# Editing a nanobody against a Dysgonomonas DUF5689 protein

This site posed a mixed chemical problem. Aromatic and aliphatic side chains lay beside exposed backbone, polar groups and an aspartate, so a binder had to cover greasy surface without stranding hydrogen-bonding partners. The target was a DUF5689 domain-containing protein from Dysgonomonas, and the binder was a 119-residue nanobody.

Target sequence: MKKYFLILFSIAFIYACKRSDTTFPTVIKEINNEDIIIQWLSNSELAPQKTEVIIAKTKKLVDTICIADNIVDVSFYNGILGECNIIVIGFLGTPYNNTQQTDIKNKTFNYQILIDHNYFEIHQMNERKIIHGGIIDKGTSTWRDFEGQKERYTPTLDDVKYTEKILTDSIVYIKREEPSHSDFITKNLNRYLRQYVGFMNENGDKIVWINFLYKNDSFINTAYLNDAVITVNDGGEYYWSIKVNITKNKLYDIAVNGDA

Starting nanobody: QVQLVESGGGLVQPGGSLRLSCAASGSGNPILIMGWYRQAPGEQRESVASMDDGLNPIYADSVKGRFTISRDNAKNTVALQMNSLKPEDTAVYYCHALVRLPYYINLYWGQGTQVTVSS

Structure prediction before any mutation:
Amino acid sequence: MKKYFLILFSIAFIYACKRSDTTFPTVIKEINNEDIIIQWLSNSELAPQKTEVIIAKTKKLVDTICIADNIVDVSFYNGILGECNIIVIGFLGTPYNNTQQTDIKNKTFNYQILIDHNYFEIHQMNERKIIHGGIIDKGTSTWRDFEGQKERYTPTLDDVKYTEKILTDSIVYIKREEPSHSDFITKNLNRYLRQYVGFMNENGDKIVWINFLYKNDSFINTAYLNDAVITVNDGGEYYWSIKVNITKNKLYDIAVNGDA
Amino acid sequence: QVQLVESGGGLVQPGGSLRLSCAASGSGNPILIMGWYRQAPGEQRESVASMDDGLNPIYADSVKGRFTISRDNAKNTVALQMNSLKPEDTAVYYCHALVRLPYYINLYWGQGTQVTVSS
């Protein structure tokens, strides 16, 4: 048996203080371009805590660029154009967090890291789901007030989690109100980015408007999720919205974009 | 009122090349991202490549190494150089632009251009 490729004779033990491939034997995801390979790895299931690492590789160098237990994604923001590679690392966090850039430079290659905390988990029907979304603050204008809006508010994380629970529990509403789109929408519900906008109606009910933006549209970078409502004129079931009355546990006003 | 005009589609043999071009005209609002998506018959729409105003590209895994996106911020144009084309690249290719307006961000797209890879 070979340990880590760095310890040829014995790897009978795992040291938290030693870098080793056998400490992180599971490859969760690998991405690459012409210059660099990025691997997201996890530790042994025998380790006392789950820990994950992201490493960058070239022909000359292996560099550990992140060690954490809350990683949910890794991707390139930039390709081979420009001055450096930008590596986006997604972490479990809250929908309030703006994407942040940190600088990590290496003499062998230039890269920068973009940190995205706009992921949060929900637990429904014994399933853990990871949602990618941003909250629009009450101070951010939506151009026009929503129908029945008395005032804006900024949803809490608990409000957002409850909003998503209501959406899932009342999914039959979508089939009833949008029968031609419901199969696609419900099958792909986890493939949408979300924007959450809160308001209160005249009765003091808390309403959360959810703007859904299909993920495989690489044009909608997470850096804008908290910044302003993103609108799309066409695109059909890739772009839709709904209102959730979290005070009364009701869905209403589903709107699916038209096709071109 | 942003208008997007695509050009450069056509019929090409496997292994061949095409260059798509797209020009945006309209208001002087900042264009955050320009790029391309495609849709083949019977398939879901997929993102192909995009580029922000800092000239940082993002590519779909299926086209990395074969396609190159470029953008001219002064002319508000984006181009897609498609090399080593495969039959699987056959689709309608749509230009898109993500534009920052005073109170919202809007996504615009063009009418599309057909790319056919066939012997």

All structures and binding effects described here were computed, not measured. Numbering runs sequentially along each chain and follows no antibody scheme. Each variant was made from the best design so far, the incumbent, and compared with it.

## Tyr104 to Trp and Asn106 to Lys

Consider Tyr104 to Trp with Asn106 to Lys, which was predicted to worsen binding greatly. In the binder's CDR3 loop, Tyr104 had rested against target Trp143 and Thr231, and Asn106 had hydrogen-bonded to Thr231. The variant could not be placed reliably, leaving the cause uncertain. The starting design remained the incumbent.

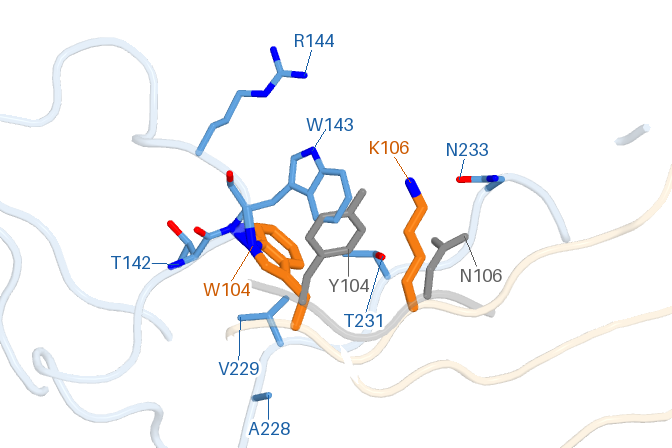
Tyr104 to Trp and Asn106 to Lys near target Trp143 and Thr231, with old side chains gray, new ones orange and target residues blue. Each close-up shows one of several predicted models, with close polar atoms joined by dashes; a bond that most other predictions lack is treated as absent in the text.

## Leu32 to Val and Asn106 to Trp

From what the model said, Leu32 to Val with Asn106 to Trp likely diminished binding sharply. Leu32, in CDR1, had touched target Tyr224. Valine has less reach, and tryptophan might have crowded target Thr231, but no dependable complex emerged to test either idea. Both edits were dropped.

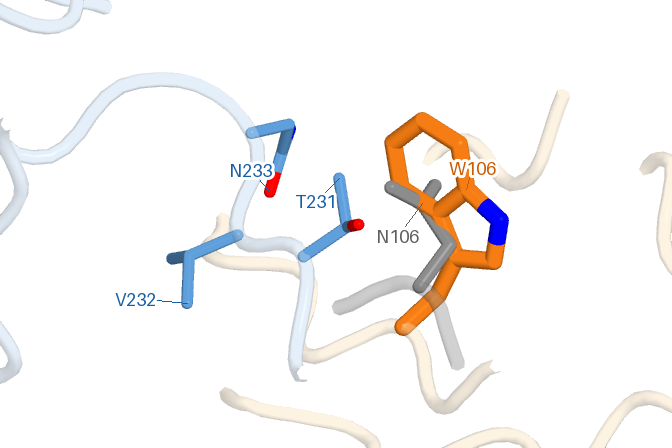
Asn106 to Trp beside target Thr231, Val232 and Asn233.

## Tyr104 to Asn and Asn106 to His

The way I saw it, Tyr104 to Asn with Asn106 to His was a predicted gain for binding. Asn104 retained contact with target Trp143 and added a hydrogen bond to Thr231. His106 bonded to both the side chain and backbone of target Thr231 and reached Val232. Modestly sized polar groups seemed to suit this threonine, although neither edit could be credited alone. This variant became the incumbent.

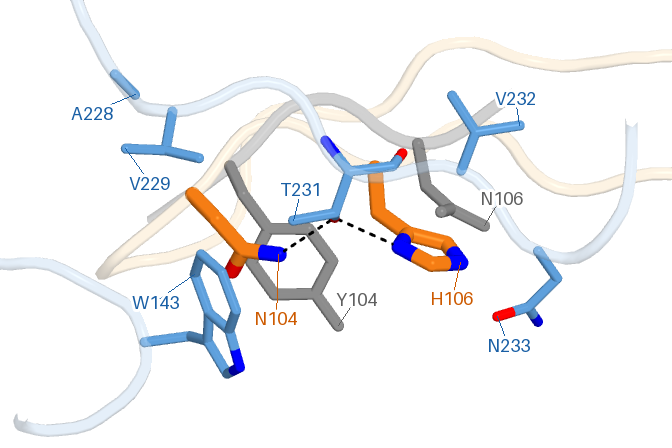
Tyr104 to Asn and Asn106 to His around target Trp143, Thr231 and Val232.

## Asn104 to Lys and Leu107 to Phe

My read on Asn104 to Lys with Leu107 to Phe was a large predicted loss in affinity. Asn104 had hydrogen-bonded to target Thr231, while CDR3's Leu107 had paired with that residue's backbone and leaned on Val232. Longer or bulkier replacements may have disturbed this arrangement, but the model found no convincing placement. The incumbent stood.

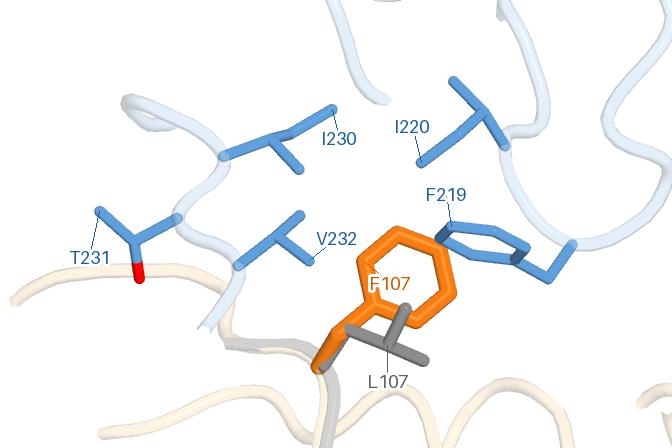
Leu107 to Phe near target Ile230, Thr231 and Val232, with the variant laid onto the earlier design's pose.

## Ile33 to Ala and Tyr103 to Leu

With Ile33 to Ala and Tyr103 to Leu, the modelled complex bound more tightly than the incumbent's. CDR1's Ile33 had only grazed target Phe219, Asn221 and Tyr224, so alanine's lack of lasting contact sacrificed little. In CDR3, Tyr103 had lain against target Ser141, whereas leucine met Trp143, plausibly a better hydrophobic match. Both edits were carried forward.

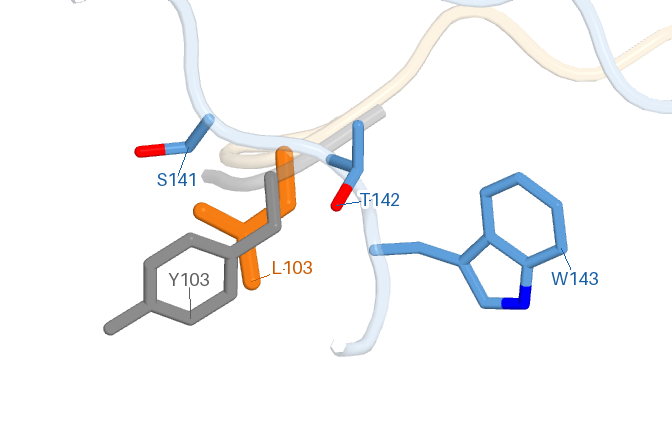
Tyr103 to Leu beside target Ser141, Thr142 and Trp143.

## Ser50 to Leu and Leu107 to Thr

Consider Ser50 to Leu with Leu107 to Thr, which was expected to weaken binding severely. Ser50, in CDR2, had sat against target Phe219, where leucine might not have fitted. Threonine offered target Val232 less hydrophobic surface than Leu107 had. Without a trustworthy structure these remained guesses, and neither edit was kept.

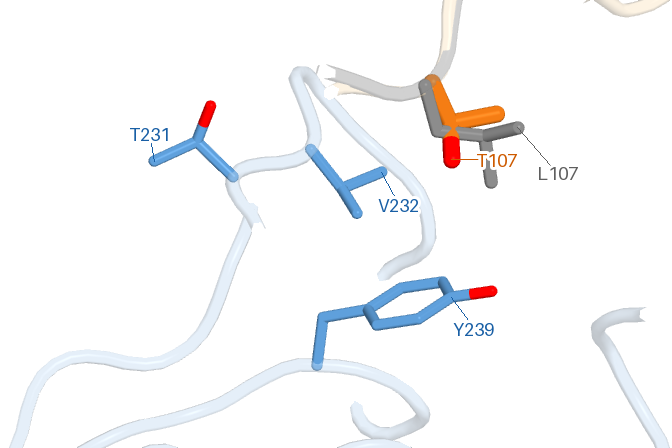
Leu107 to Thr near target Thr231, Val232 and Tyr239, with the variant superimposed on the earlier design's pose.

## Ile58 to Phe and Ile105 to Arg

According to the model, Ile58 to Phe with Ile105 to Arg likely diminished binding a great deal. CDR2's position 58 traded target Tyr77 for Asn78 and Ser218. In CDR3, Arg105 preserved isoleucine's backbone bonds to target Val229 and Thr231 and its contact with Ile230, but lost Tyr224 and Ala228. Binder Arg100 also lost its salt bridge to target Asp227. New contacts elsewhere apparently could not compensate, and the incumbent stayed.

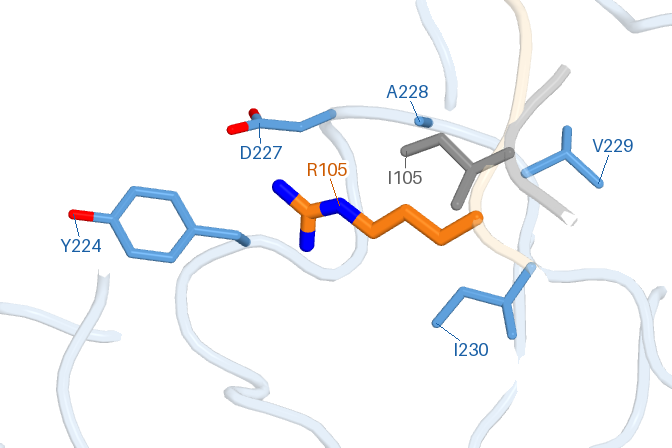
Ile105 to Arg among target Tyr224, Asp227, Ala228 and Ile230.

## Leu32 to Phe and Leu103 to Tyr

As I saw it, Leu32 to Phe with Leu103 to Tyr was a large computed loss for binding. Phe32 still met target Tyr224, and the restored Tyr103 touched Ser141 as well as Trp143. These contacts did not explain the decline. The variant was discarded.

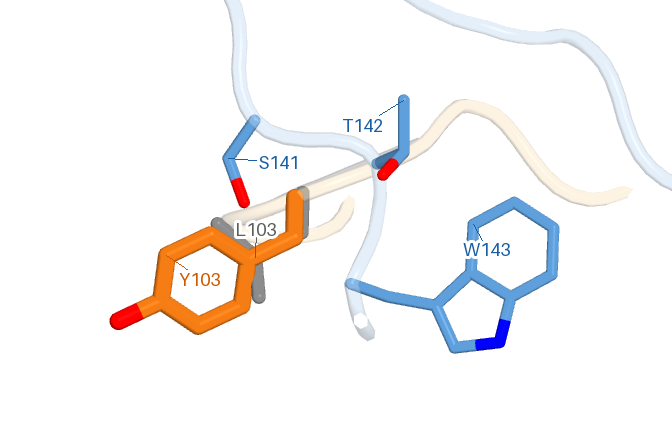
Leu103 to Tyr next to target Ser141, Thr142 and Trp143.

## Leu103 to Asn and Ile105 to Lys

My read on Leu103 to Asn with Ile105 to Lys was probably no real difference in predicted affinity. Position 103 moved from target Trp143 to Ser141. Lys105 kept the backbone pairing and the contacts with target Ala228 and Ile230, while exchanging packing against Tyr224 for a bond to its backbone and a salt bridge to Asp227. Gains may have offset losses, and a positive charge at 105 was evidently tolerable. The incumbent was retained.

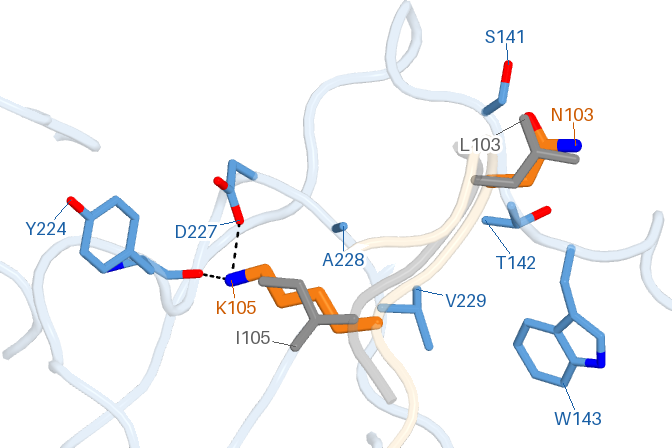
Leu103 to Asn and Ile105 to Lys near target Ser141, Trp143, Tyr224 and Asp227.

## Leu103 to Tyr and His106 to Glu

With Leu103 to Tyr and His106 to Glu, the predicted complex bound far less tightly than the incumbent's. Tyr103 again touched target Ser141 and Trp143. Glu106 bonded to target Asn233 but gave up histidine's hydrogen bonds to Thr231 and its contact with Val232. That exchange looked costly, though tyrosine might have shared the blame. Both edits were set aside.

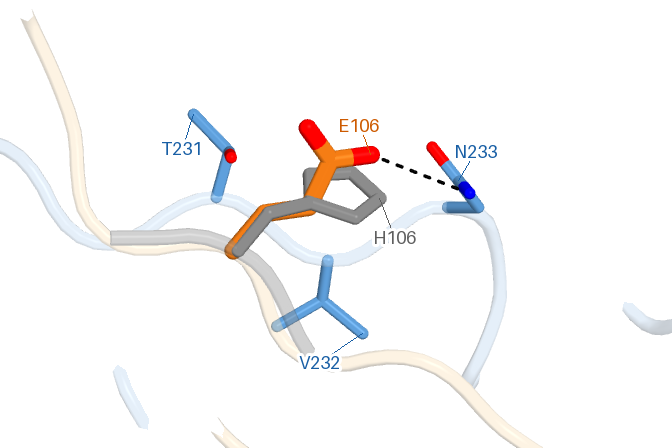
His106 to Glu alongside target Thr231, Val232 and Asn233.

## His96 to Phe and Leu107 to Tyr

Consider His96 to Phe with Leu107 to Tyr, which was predicted to worsen binding. At the base of CDR3, His96 had touched target Phe219, but phenylalanine found no stable partner. Tyr107 preserved leucine's contacts with target Thr231 and Val232, while binder Trp109 lost a hydrogen bond to the backbone of target Asn233. The added rings seemed to buy nothing, and the incumbent held.

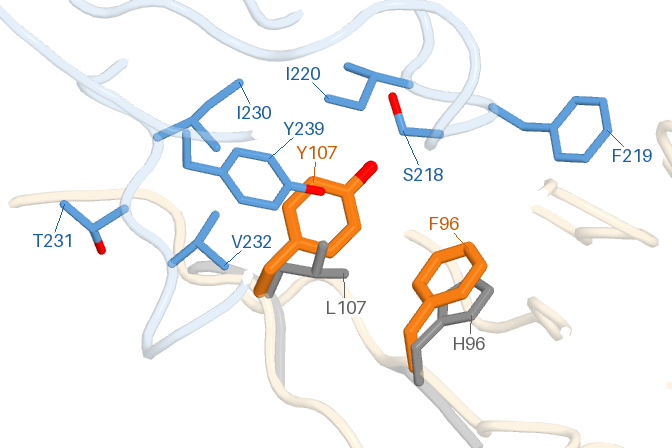
His96 to Phe and Leu107 to Tyr near target Phe219, Val232 and Tyr239.

## Asn56 to Ser and Ile58 to Val

From what the model said, Asn56 to Ser with Ile58 to Val likely had little effect on binding. Asn56 had lacked a steady partner, and serine merely brushed target Glu83, Cys84 and Ile86. Val58 kept target Tyr77 and added Asn78. This part of CDR2 appeared tolerant of trimming, and the incumbent was unchanged.

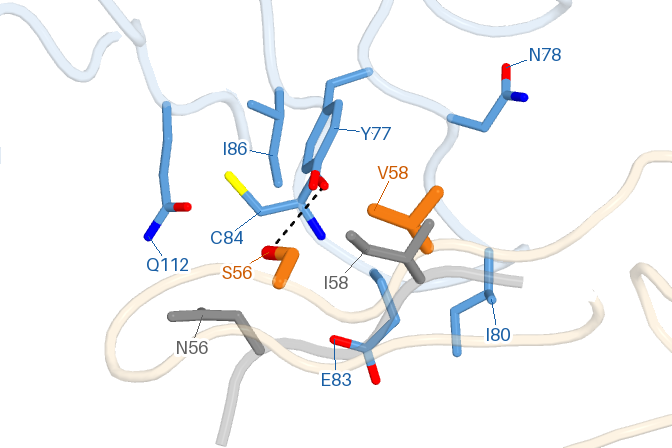
Asn56 to Ser and Ile58 to Val near target Tyr77, Asn78, Glu83 and Ile86.

## Ile58 to Gln and Ile105 to Leu

The way I saw it, Ile58 to Gln with Ile105 to Leu was a modelled gain for binding. Gln58 left target Tyr77 and only skimmed Ser218 and Phe219, while Leu105 kept all of isoleucine's partners. In the binder's framework, Gln44 gained target Phe184 and Tyr214, and Trp109 gained Tyr239, each giving up an earlier hydrogen bond. The binder may have settled better, although Gln44 had shifted similarly in the much weaker-ranked Phe58/Arg105 variant. This pair joined the incumbent.

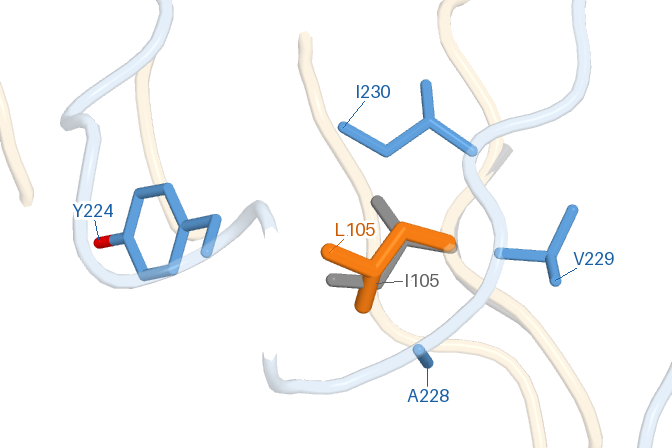
Ile105 to Leu among target Tyr224, Ala228, Val229 and Ile230.

## Leu103 to Pro and Leu107 to Tyr

My read on Leu103 to Pro with Leu107 to Tyr was a steep drop in predicted affinity. The leucines had covered target Trp143 and Val232, respectively, and the variant yielded no credible binding geometry. Tyr107 had been accommodated earlier, so proline's restriction of the loop backbone was a reasonable but unproven suspect. Neither edit was adopted.

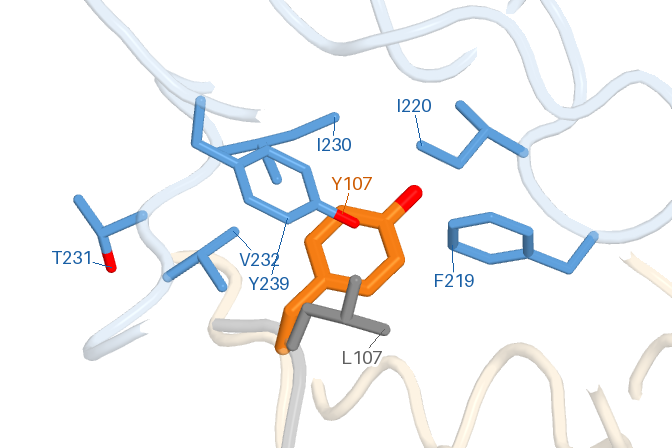
Leu107 to Tyr near target Ile230, Val232 and Tyr239, with the variant overlaid on the earlier design's pose.

## Leu32 to Tyr and Leu98 to Phe

With Leu32 to Tyr and Leu98 to Phe, the computed complex bound much less tightly than the incumbent's. Both positions still touched target Tyr224, and CDR3's Phe98 also reached Ile230. However, binder Gln44 lost target Phe184, and binder Trp109 lost target Tyr239. The larger rings may have nudged the nanobody out of position. The incumbent remained.

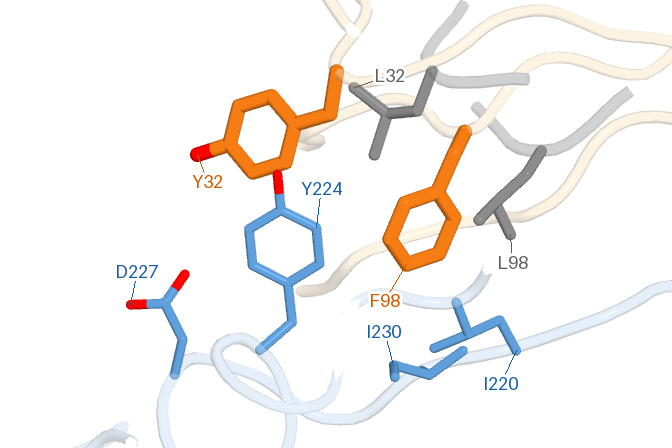
Leu32 to Tyr and Leu98 to Phe around target Ile220, Tyr224 and Ile230.

## The best design and what the target wanted

The best design carried Ala33, Gln58, Leu103, Asn104, Leu105 and His106. It was predicted to bind far better than the starting nanobody, with a confidently modelled interface.

Final nanobody: QVQLVESGGGLVQPGGSLRLSCAASGSGNPILAMGWYRQAPGEQRESVASMDDGLNPQYADSVKGRFTISRDNAKNTVALQMNSLKPEDTAVYYCHALVRLPLNLHLYWGQGTQVTVSS

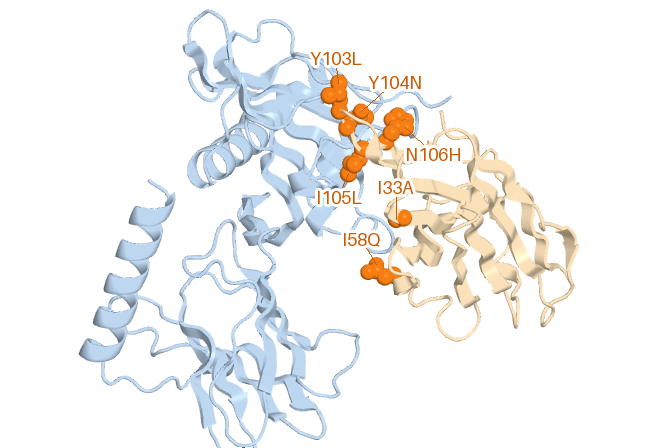
The whole final complex, with the target pale blue, the binder pale orange and side chains that differ from the start shown as orange spheres.

The predictions favored a CDR3 whose backbone at 105 and 107 paired with target Val229 and Thr231. Leucines suited the hydrophobic surfaces: binder 103 against target Trp143, 105 against Tyr224, Ala228 and Ile230, 107 against Val232, and 32 and 98 against Tyr224. Neutral hydrogen-bonding side chains, Asn104 and His106, suited target Thr231, while binder Arg100 complemented target Asp227.

Around this core, binder Ser50 met target Phe219, and framework residues Tyr37, Gln44, Arg45, Ser47 and Trp109 extended the interface over target Phe184, Tyr214, Asn216, Tyr238 and Tyr239. Binder positions 33, 56 and 58 needed little direct contact.

The predictions disfavored variants with aromatic replacements for the leucines, proline at 103, threonine at 107, or tryptophan or charged side chains at 104 and 106. Because every edit came paired with another, these warnings applied most firmly to the combinations tried.